The chemical problem at this site on molybdopterin adenylyltransferase from Bacteroidota is one of mixed character: strand backbone that needs hydrogen-bond partners lies among hydrophobic side chains and charges of both signs. Every structure here is a model, and every verdict on binding is a prediction drawn from the modelled interface, with nothing measured.

The target sequence is: MAGKVISEKLKKYGLEVCDYRVVPDEAAVIEAQFLAHCTQGTDLVIFTGGTGLSPRDITPDTIAPLLDREMPGVTEAIRSYGQDRTPFSMLSRGIAGVKDETVVLTLPGSTKGAAESMDAVFPSLLHVFRIFKGARHS

The starting 92-residue minibinder is: SSGDPPVHLVGLFEDTDGDAEILAAREAPPDPLGQRRWVLRIRDRDGRERRYVVVNWDPDESDEEFVERVIRMGSRRTGRDPEEWREAVRRQ

Co-folded model of the target and the binder:
């Protein structure tokens, strides 16, 4: 499953997973879980799944209005990397952004899509936390 | 099946150069969606108290391995020696 592949890749980058769960595909639950992580100081939240065009694909739509800032360059990099591997990468509605000091990514639900998305932006994405630390020291 | 894969959430902590004070480590009751969890309380370099929650999400992880992960994650988040966190866990 995509979540387990992501966890294995994160461990290879030296990151520790504090929480992993299957979340009901309901906007209220997705929102509540994301906001709880923001409050409890989680650095990075990754959602997989719900990034396509079906009526049940609501993850980006749920997360986007909660963000302080979007990071469109991150998901542009993901789609560009994926476009070299499938002509359908452009149909993904994945987003990336920041609320408080928590970064969120929404990634494809397929194992292959999630793995390739990680390859596209890690470890360079983690530079954002150095920026946050710099701002706190200023 | 529908062909829509389930939504997964993965939360993680990035390493920090924290100059943080250990306030407490406590095992807390599970939340409605969670399993066992530890709450780590710290005072960060700004003087703010913060909570970090570590969830027992891995079914292949023994209870001992879970506690070791809690200690390791506290150490990485605060820059404190793992033995300081182990002492905090023991005081529960």

The binder's first strand, Val7 to Phe13, pairs with target backbone on both sides, and its helix offers arginines to target Glu16 and Asp43. This design is the current lead as we begin, and all mutations are in the binder.

The first variant combines Pro6Ala and Asp31Met. Pro6 grazes target Val22, Thr48 and Gly49, while Asp31 forms a salt bridge with target Arg21. The predicted interface is much less stable, and no reliable pose emerges. Methionine cannot keep the salt bridge and alanine loosens the backbone, so either could be responsible.

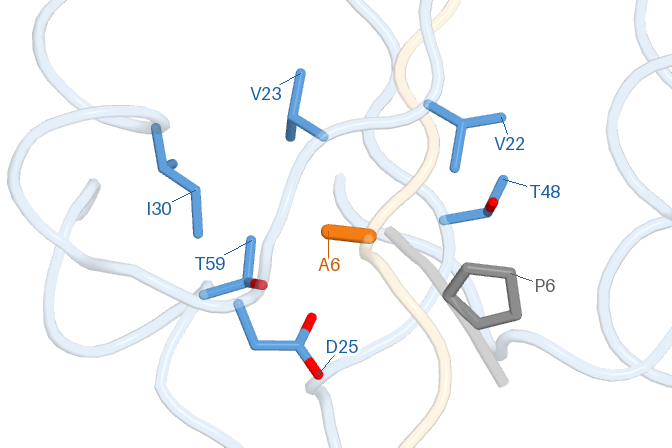
Pro6Ala near target Val22 and Thr48, with the old side chain gray, the new one orange and target residues blue. These views use one predicted model apiece and draw its polar contacts as dashes; only those that persist from model to model count as bonds in the text.

Next come Asp15Tyr, Arg45Thr and Val55Lys. Asp15 makes a backbone hydrogen bond to target Lys133, Arg45 has no steady partner, and Val55 pairs with target Cys18 and rests on Asp19. The variant behaves in the model as a compromised binder. Its placement is uncertain, which leaves no contacts to explain the loss.

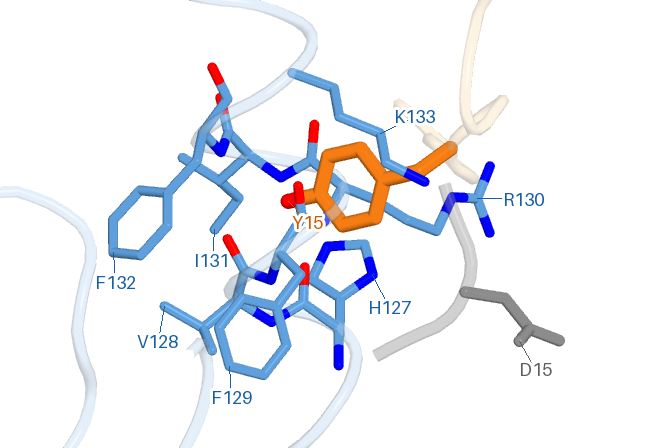
Asp15Tyr laid onto the earlier pose, near target Phe129 and Lys133.

Gly11Asp, Asp15Asn and Arg76His alter the glycine paired with target Cys18 and Asp19, the contact to target Lys133, and an arginine that binds target Glu16 and the Gly14 backbone. Swapped into the current lead, they impair predicted binding. No dependable pose results; aspartate may crowd the paired strands, and histidine is a short, mostly neutral substitute for arginine.

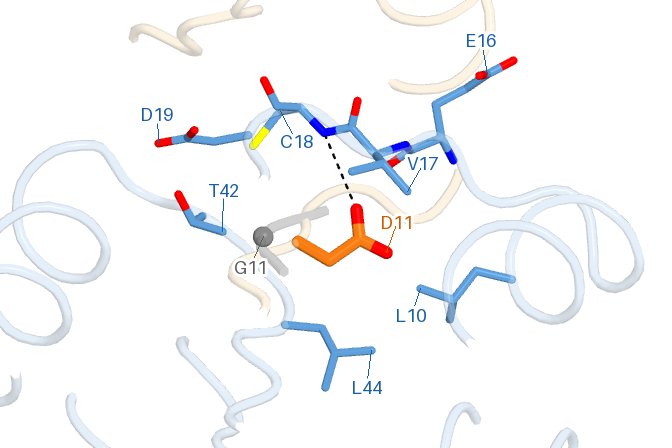
Gly11Asp beside target Cys18, Asp19 and Thr42.

Leu12Ala comes with Trp57Tyr. Leu12 packs against target Leu10, Leu15 and Leu44 and pairs with the backbone of Asp43 and Leu44. Trp57 covers target Val17, Asp19 and Tyr20, hydrogen bonding to the Val17 backbone. The expected effect on affinity is strongly beneficial, and this becomes the current lead.

Ala12 keeps the backbone bonds and target Leu15, while Tyr57 gives up the hydrogen bond but adds target Cys18 to its packing. Binder Val53 gains a backbone bond to target Gln40. Smaller side chains may let the strands settle together, though I cannot divide the credit between the mutations.

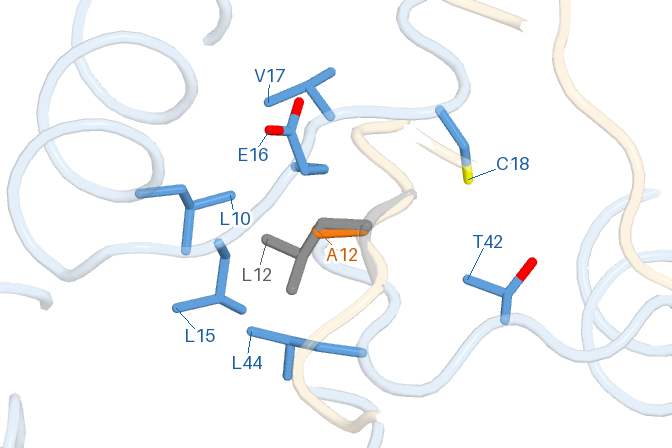
Leu12Ala among target Leu10, Leu15 and Leu44.

Leu33Ile, Asp46Tyr and Arg72Glu follow. Leu33 lies against target Arg21 and Gln33, Asp46 brushes target Arg136 and His137, and Arg72 forms a salt bridge with target Glu16. The binder is predicted to hold on far more loosely than the current lead. Tyr46 gains a hydrogen bond to target His137, but Ile33 scarcely reaches Arg21 and Glu72 has no steady partner. Reversing a charge beside target Glu16 is a plausible culprit.

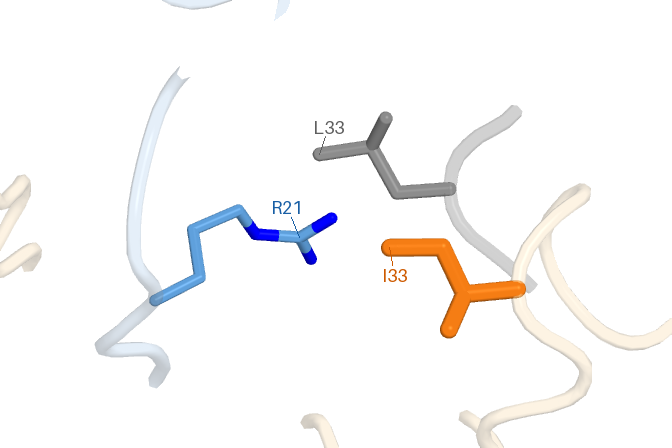
Leu33Ile at target Arg21, with the old binder laid onto the new pose.

Now take Glu14Leu with Tyr52Pro. Glu14 touches target Asp43 and Phe129, with a backbone bond to Asp43, and Tyr52 rests on target Gly41. Computed binding is much weaker than the current lead's. Leu14 keeps the backbone bond and packs against target Leu15 and Phe129, whereas Pro52 only skims target Gln40, and binder Phe13 loses Gly41. I suspect the proline, which lacks an amide hydrogen and fits poorly in strands.

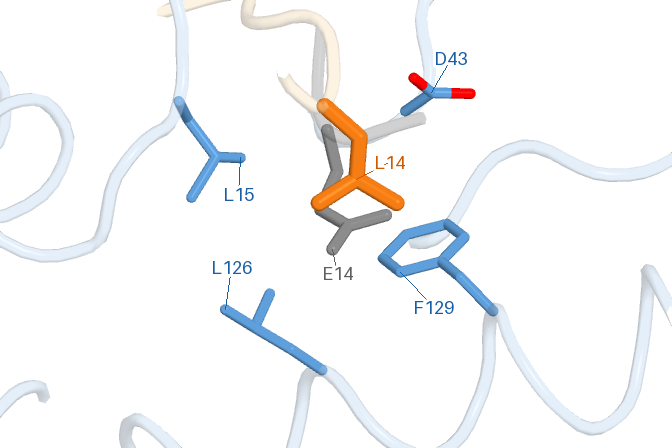
Glu14Leu beside target Leu15, Asp43, Leu126 and Phe129.

Glu14Gly removes that same glutamate side chain, while Met73Lys replaces a helix residue lying across target Glu16, Val17 and Cys18. The modelled interface is far less stable, with no trustworthy pose. Glycine offers target Phe129 no side chain, and lysine brings charge to a partly nonpolar patch; both could cost packing.

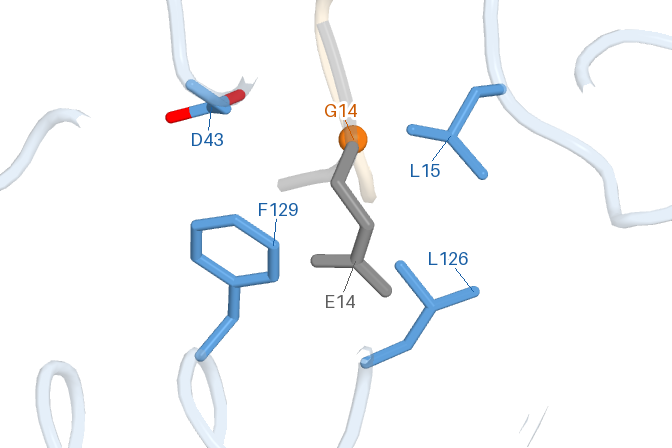
Glu14Gly near target Leu15, Asp43 and Phe129.

Tyr57Thr and Met73Phe change the ring covering target Val17 through Tyr20 and the methionine over target Glu16 through Cys18. This variant is predicted to be a severely compromised binder. The model cannot place it with confidence. Threonine may be too small to cover that stretch, or phenylalanine too rigid to replace methionine.

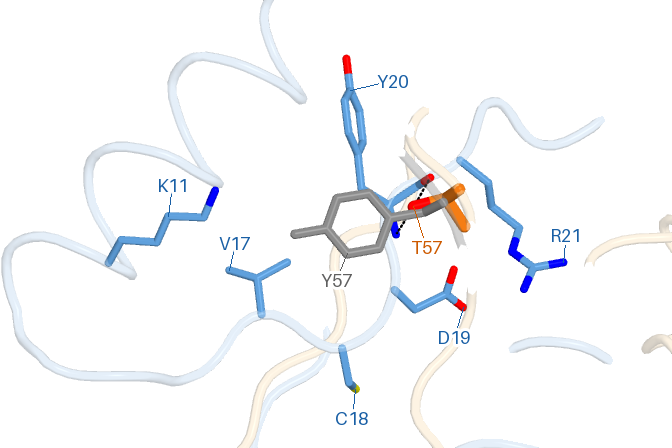
Tyr57Thr along target Val17, Cys18, Asp19 and Tyr20.

Pro5His, Glu14Leu and Val54Ile are tried together. Pro5 lightly touches target Asp25, Glu14 sits against target Asp43 and Phe129, and Val54 grazes target Cys18. The changes boost predicted binding, and all are carried forward as the current lead.

His5 packs against target Asp25 and Arg56, while Ile54 remains peripheral. Leu14 meets target Leu15, Leu126 and Phe129, apparently trading an acid beside Asp43 for a better hydrophobic fit. Its share is not isolated, but its presence here strengthens the case against Tyr52Pro in the earlier pairing.

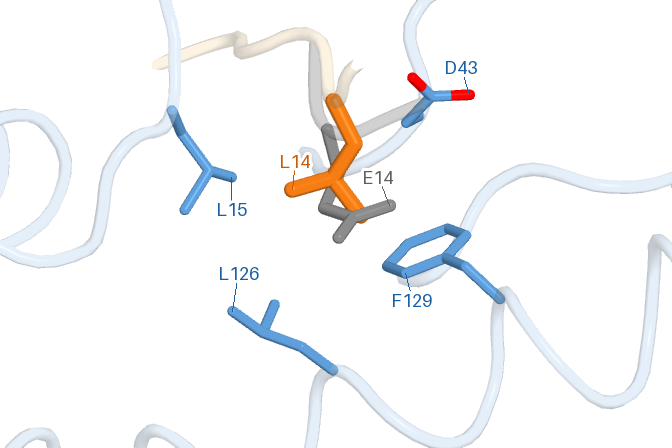
Glu14Leu with target Leu15, Asp43, Leu126 and Phe129.

His5Asn and Asp31Gln alter the contact with target Asp25 and Arg56 and the salt bridge to target Arg21. The expected effect on affinity is detrimental. Asn5 merely brushes target Gly109, and Gln31 finds no lasting partner. These neutral amides seem to replace neither the ring's packing nor the acid's charge.

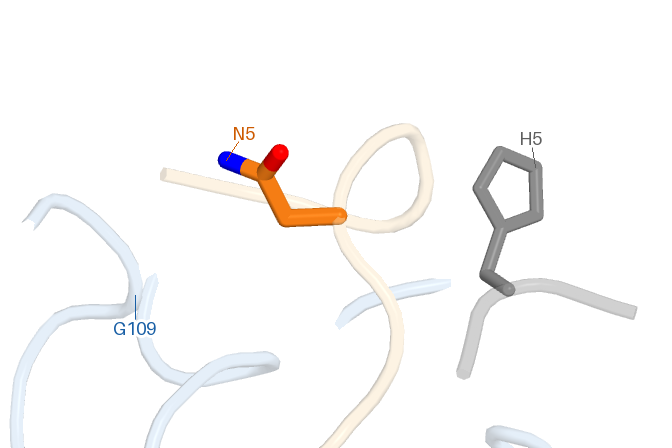
His5Asn near target Gly109, with the old binder laid onto the new pose.

Asp46Asn and Ile54His involve residues that only skim the target, at Arg136 and His137 and at Cys18 respectively. The modelled binder holds on much more loosely than the current lead. Asn46 makes no steady contact, while His54 packs against target Glu16 and Cys18 and hydrogen bonds to Glu16. Binder Leu14 loses target Leu126 and binder Tyr52 loses target Gly41, so the new bond may come at the price of fit elsewhere.

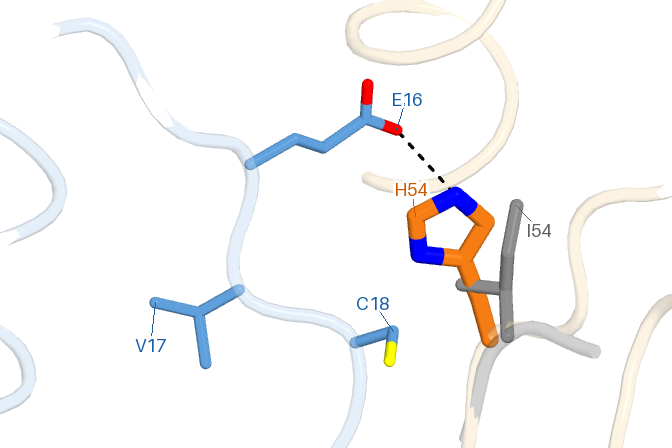
Ile54His beside target Glu16, Val17 and Cys18.

Leu9Val and Ala12Arg both fall in the first strand. Leu9 pairs with target Arg21 and nestles among Asp19, Val23, Gln33, His37, Val45 and Phe47; Ala12 touches target Leu15 and pairs with Asp43 and Leu44. Predicted binding is far weaker, and no convincing pose is found. Valine probably underfills its pocket, while arginine brings bulk and charge to a leucine-lined spot.

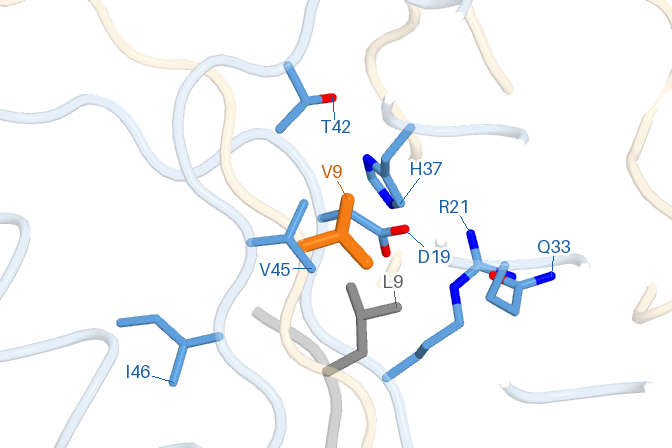
Leu9Val laid onto the earlier pose, among target Gln33, His37 and Val45.

In Leu14Phe, Asp17Gln and Asp31Asn, the outgoing leucine contacts target Leu15, Leu126 and Phe129, Asp17 grazes target Lys133, and Asp31 pairs with target Arg21. The computed interface is much less stable. Phe14 keeps those contacts and adds packing on target Asp43 and Arg130, and Gln17 brushes target Arg136. However, Asn31 loses the salt bridge and binder His5 leaves target Asp25 and Arg56. The lost charge may matter, or the larger ring may displace the strand.

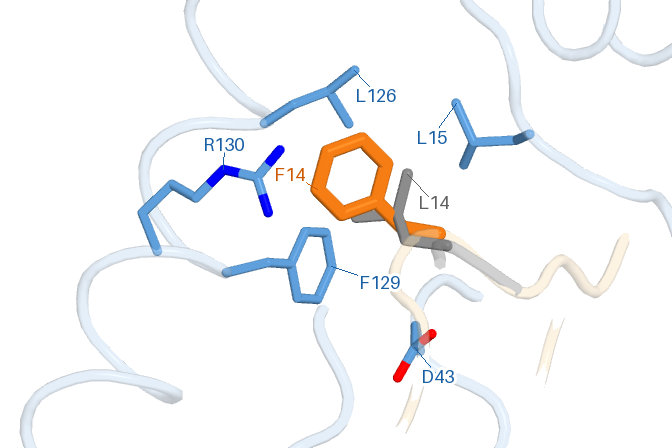
Leu14Phe among target Leu15, Leu126, Phe129 and Arg130.

Gly11Asn is paired with Arg48Ala. Gly11 hydrogen bonds to the backbone of target Cys18 and Asp19, whereas Arg48 has no steady target contact. The result is modelled as a greatly compromised binder. Ala48 also stays clear, but the pose shifts: Asn11 loses the backbone pairing, and binder Val7 loses its bond to target Val23. Together with the Gly11Asp variant, this suggests there is little room for a side chain here.

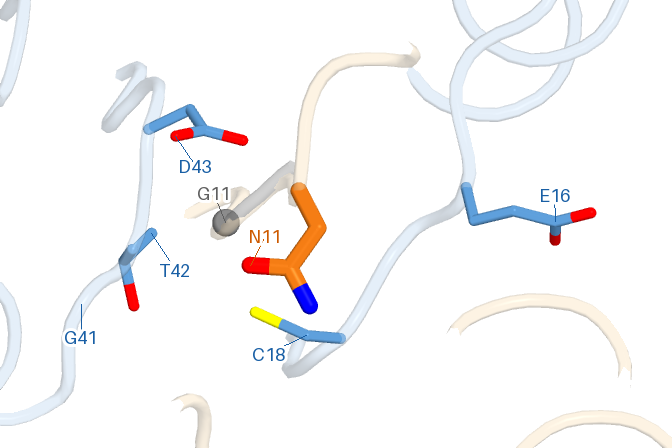
Gly11Asn near target Cys18, Thr42 and Asp43, with the old binder laid onto the new pose.

Asp4Leu, Asp31Pro and Arg37Met replace charged residues, of which only Asp31 has a steady partner, target Arg21. Placed in the current lead, they sharply impair predicted binding. None of the new residues engages the target, and binder Leu33 loses target Gln33. Every variant that gives up Asp31 fares worse, which points to its salt bridge, although it never changes alone.

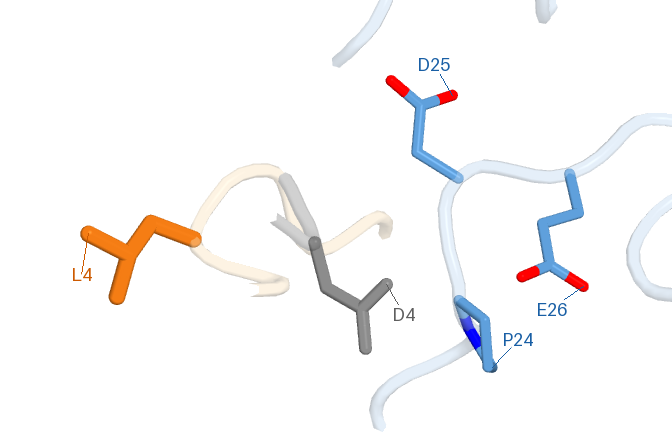
Asp4Leu near target Pro24, Asp25 and Glu26.

Val7Gln comes with Asp15Tyr. Val7 pairs with target Val23 and packs against Phe47, and Asp15 makes its backbone bond to target Lys133. The expected effect on affinity is unfavorable. Gln7 keeps the pairing and adds hydrogen bonds to target Asp25 and Thr59, but leaves Phe47. Tyr15 loses Lys133 and only grazes target Gly14. The new polar contacts apparently do not repay these losses.

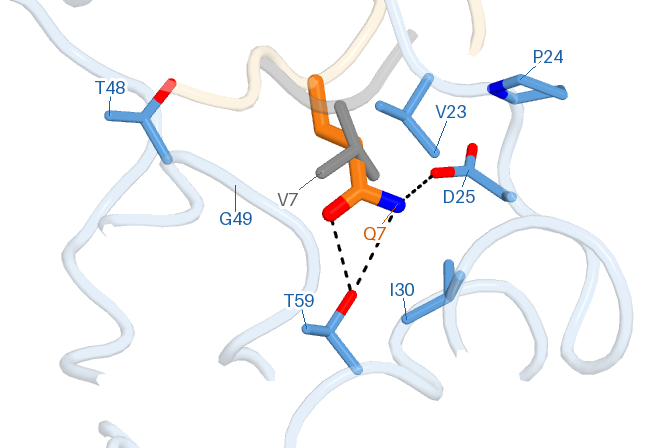
Val7Gln beside target Val23, Asp25 and Thr59.

The best design overall carries Pro5His, Leu12Ala, Glu14Leu, Val54Ile and Trp57Tyr. Its interface is confidently modelled, and it is predicted to bind far better than the start.

Its sequence is: SSGDHPVHLVGAFLDTDGDAEILAAREAPPDPLGQRRWVLRIRDRDGRERRYVIVNYDPDESDEEFVERVIRMGSRRTGRDPEEWREAVRRQ

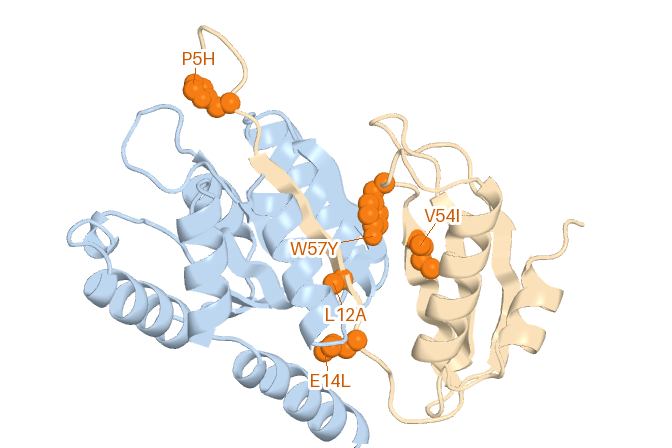
The final complex, with the target pale blue, the binder pale orange and side chains that differ from the start as orange spheres.

The predictions favor a binder whose strand, positions 7 to 13, pairs closely with target Glu16 to Val23 on one side and Asp43 to Thr48 on the other. Along it they favor Val7 against target Phe47, Leu9 filling the pocket by target Val45 and His37, glycine at 11 and a small residue at 12. Beyond the strand, the preferred design has Leu14 against target Leu126 and Phe129, Tyr57 and a flexible Met73 over the target's Cys18 strand, and His5 by target Asp25 and Arg56.

Around this core, the models favor complementary charge: binder Asp31 for target Arg21, Arg72 and Arg76 for target Glu16, and Arg77 for target Asp43, with Asp15 retained near target Lys133. Since mutations always come in groups, these individual preferences are inferences. The predictions argue against crowding the paired strands, putting proline at 52, removing salt bridges, or buying a new hydrogen bond at the expense of existing packing.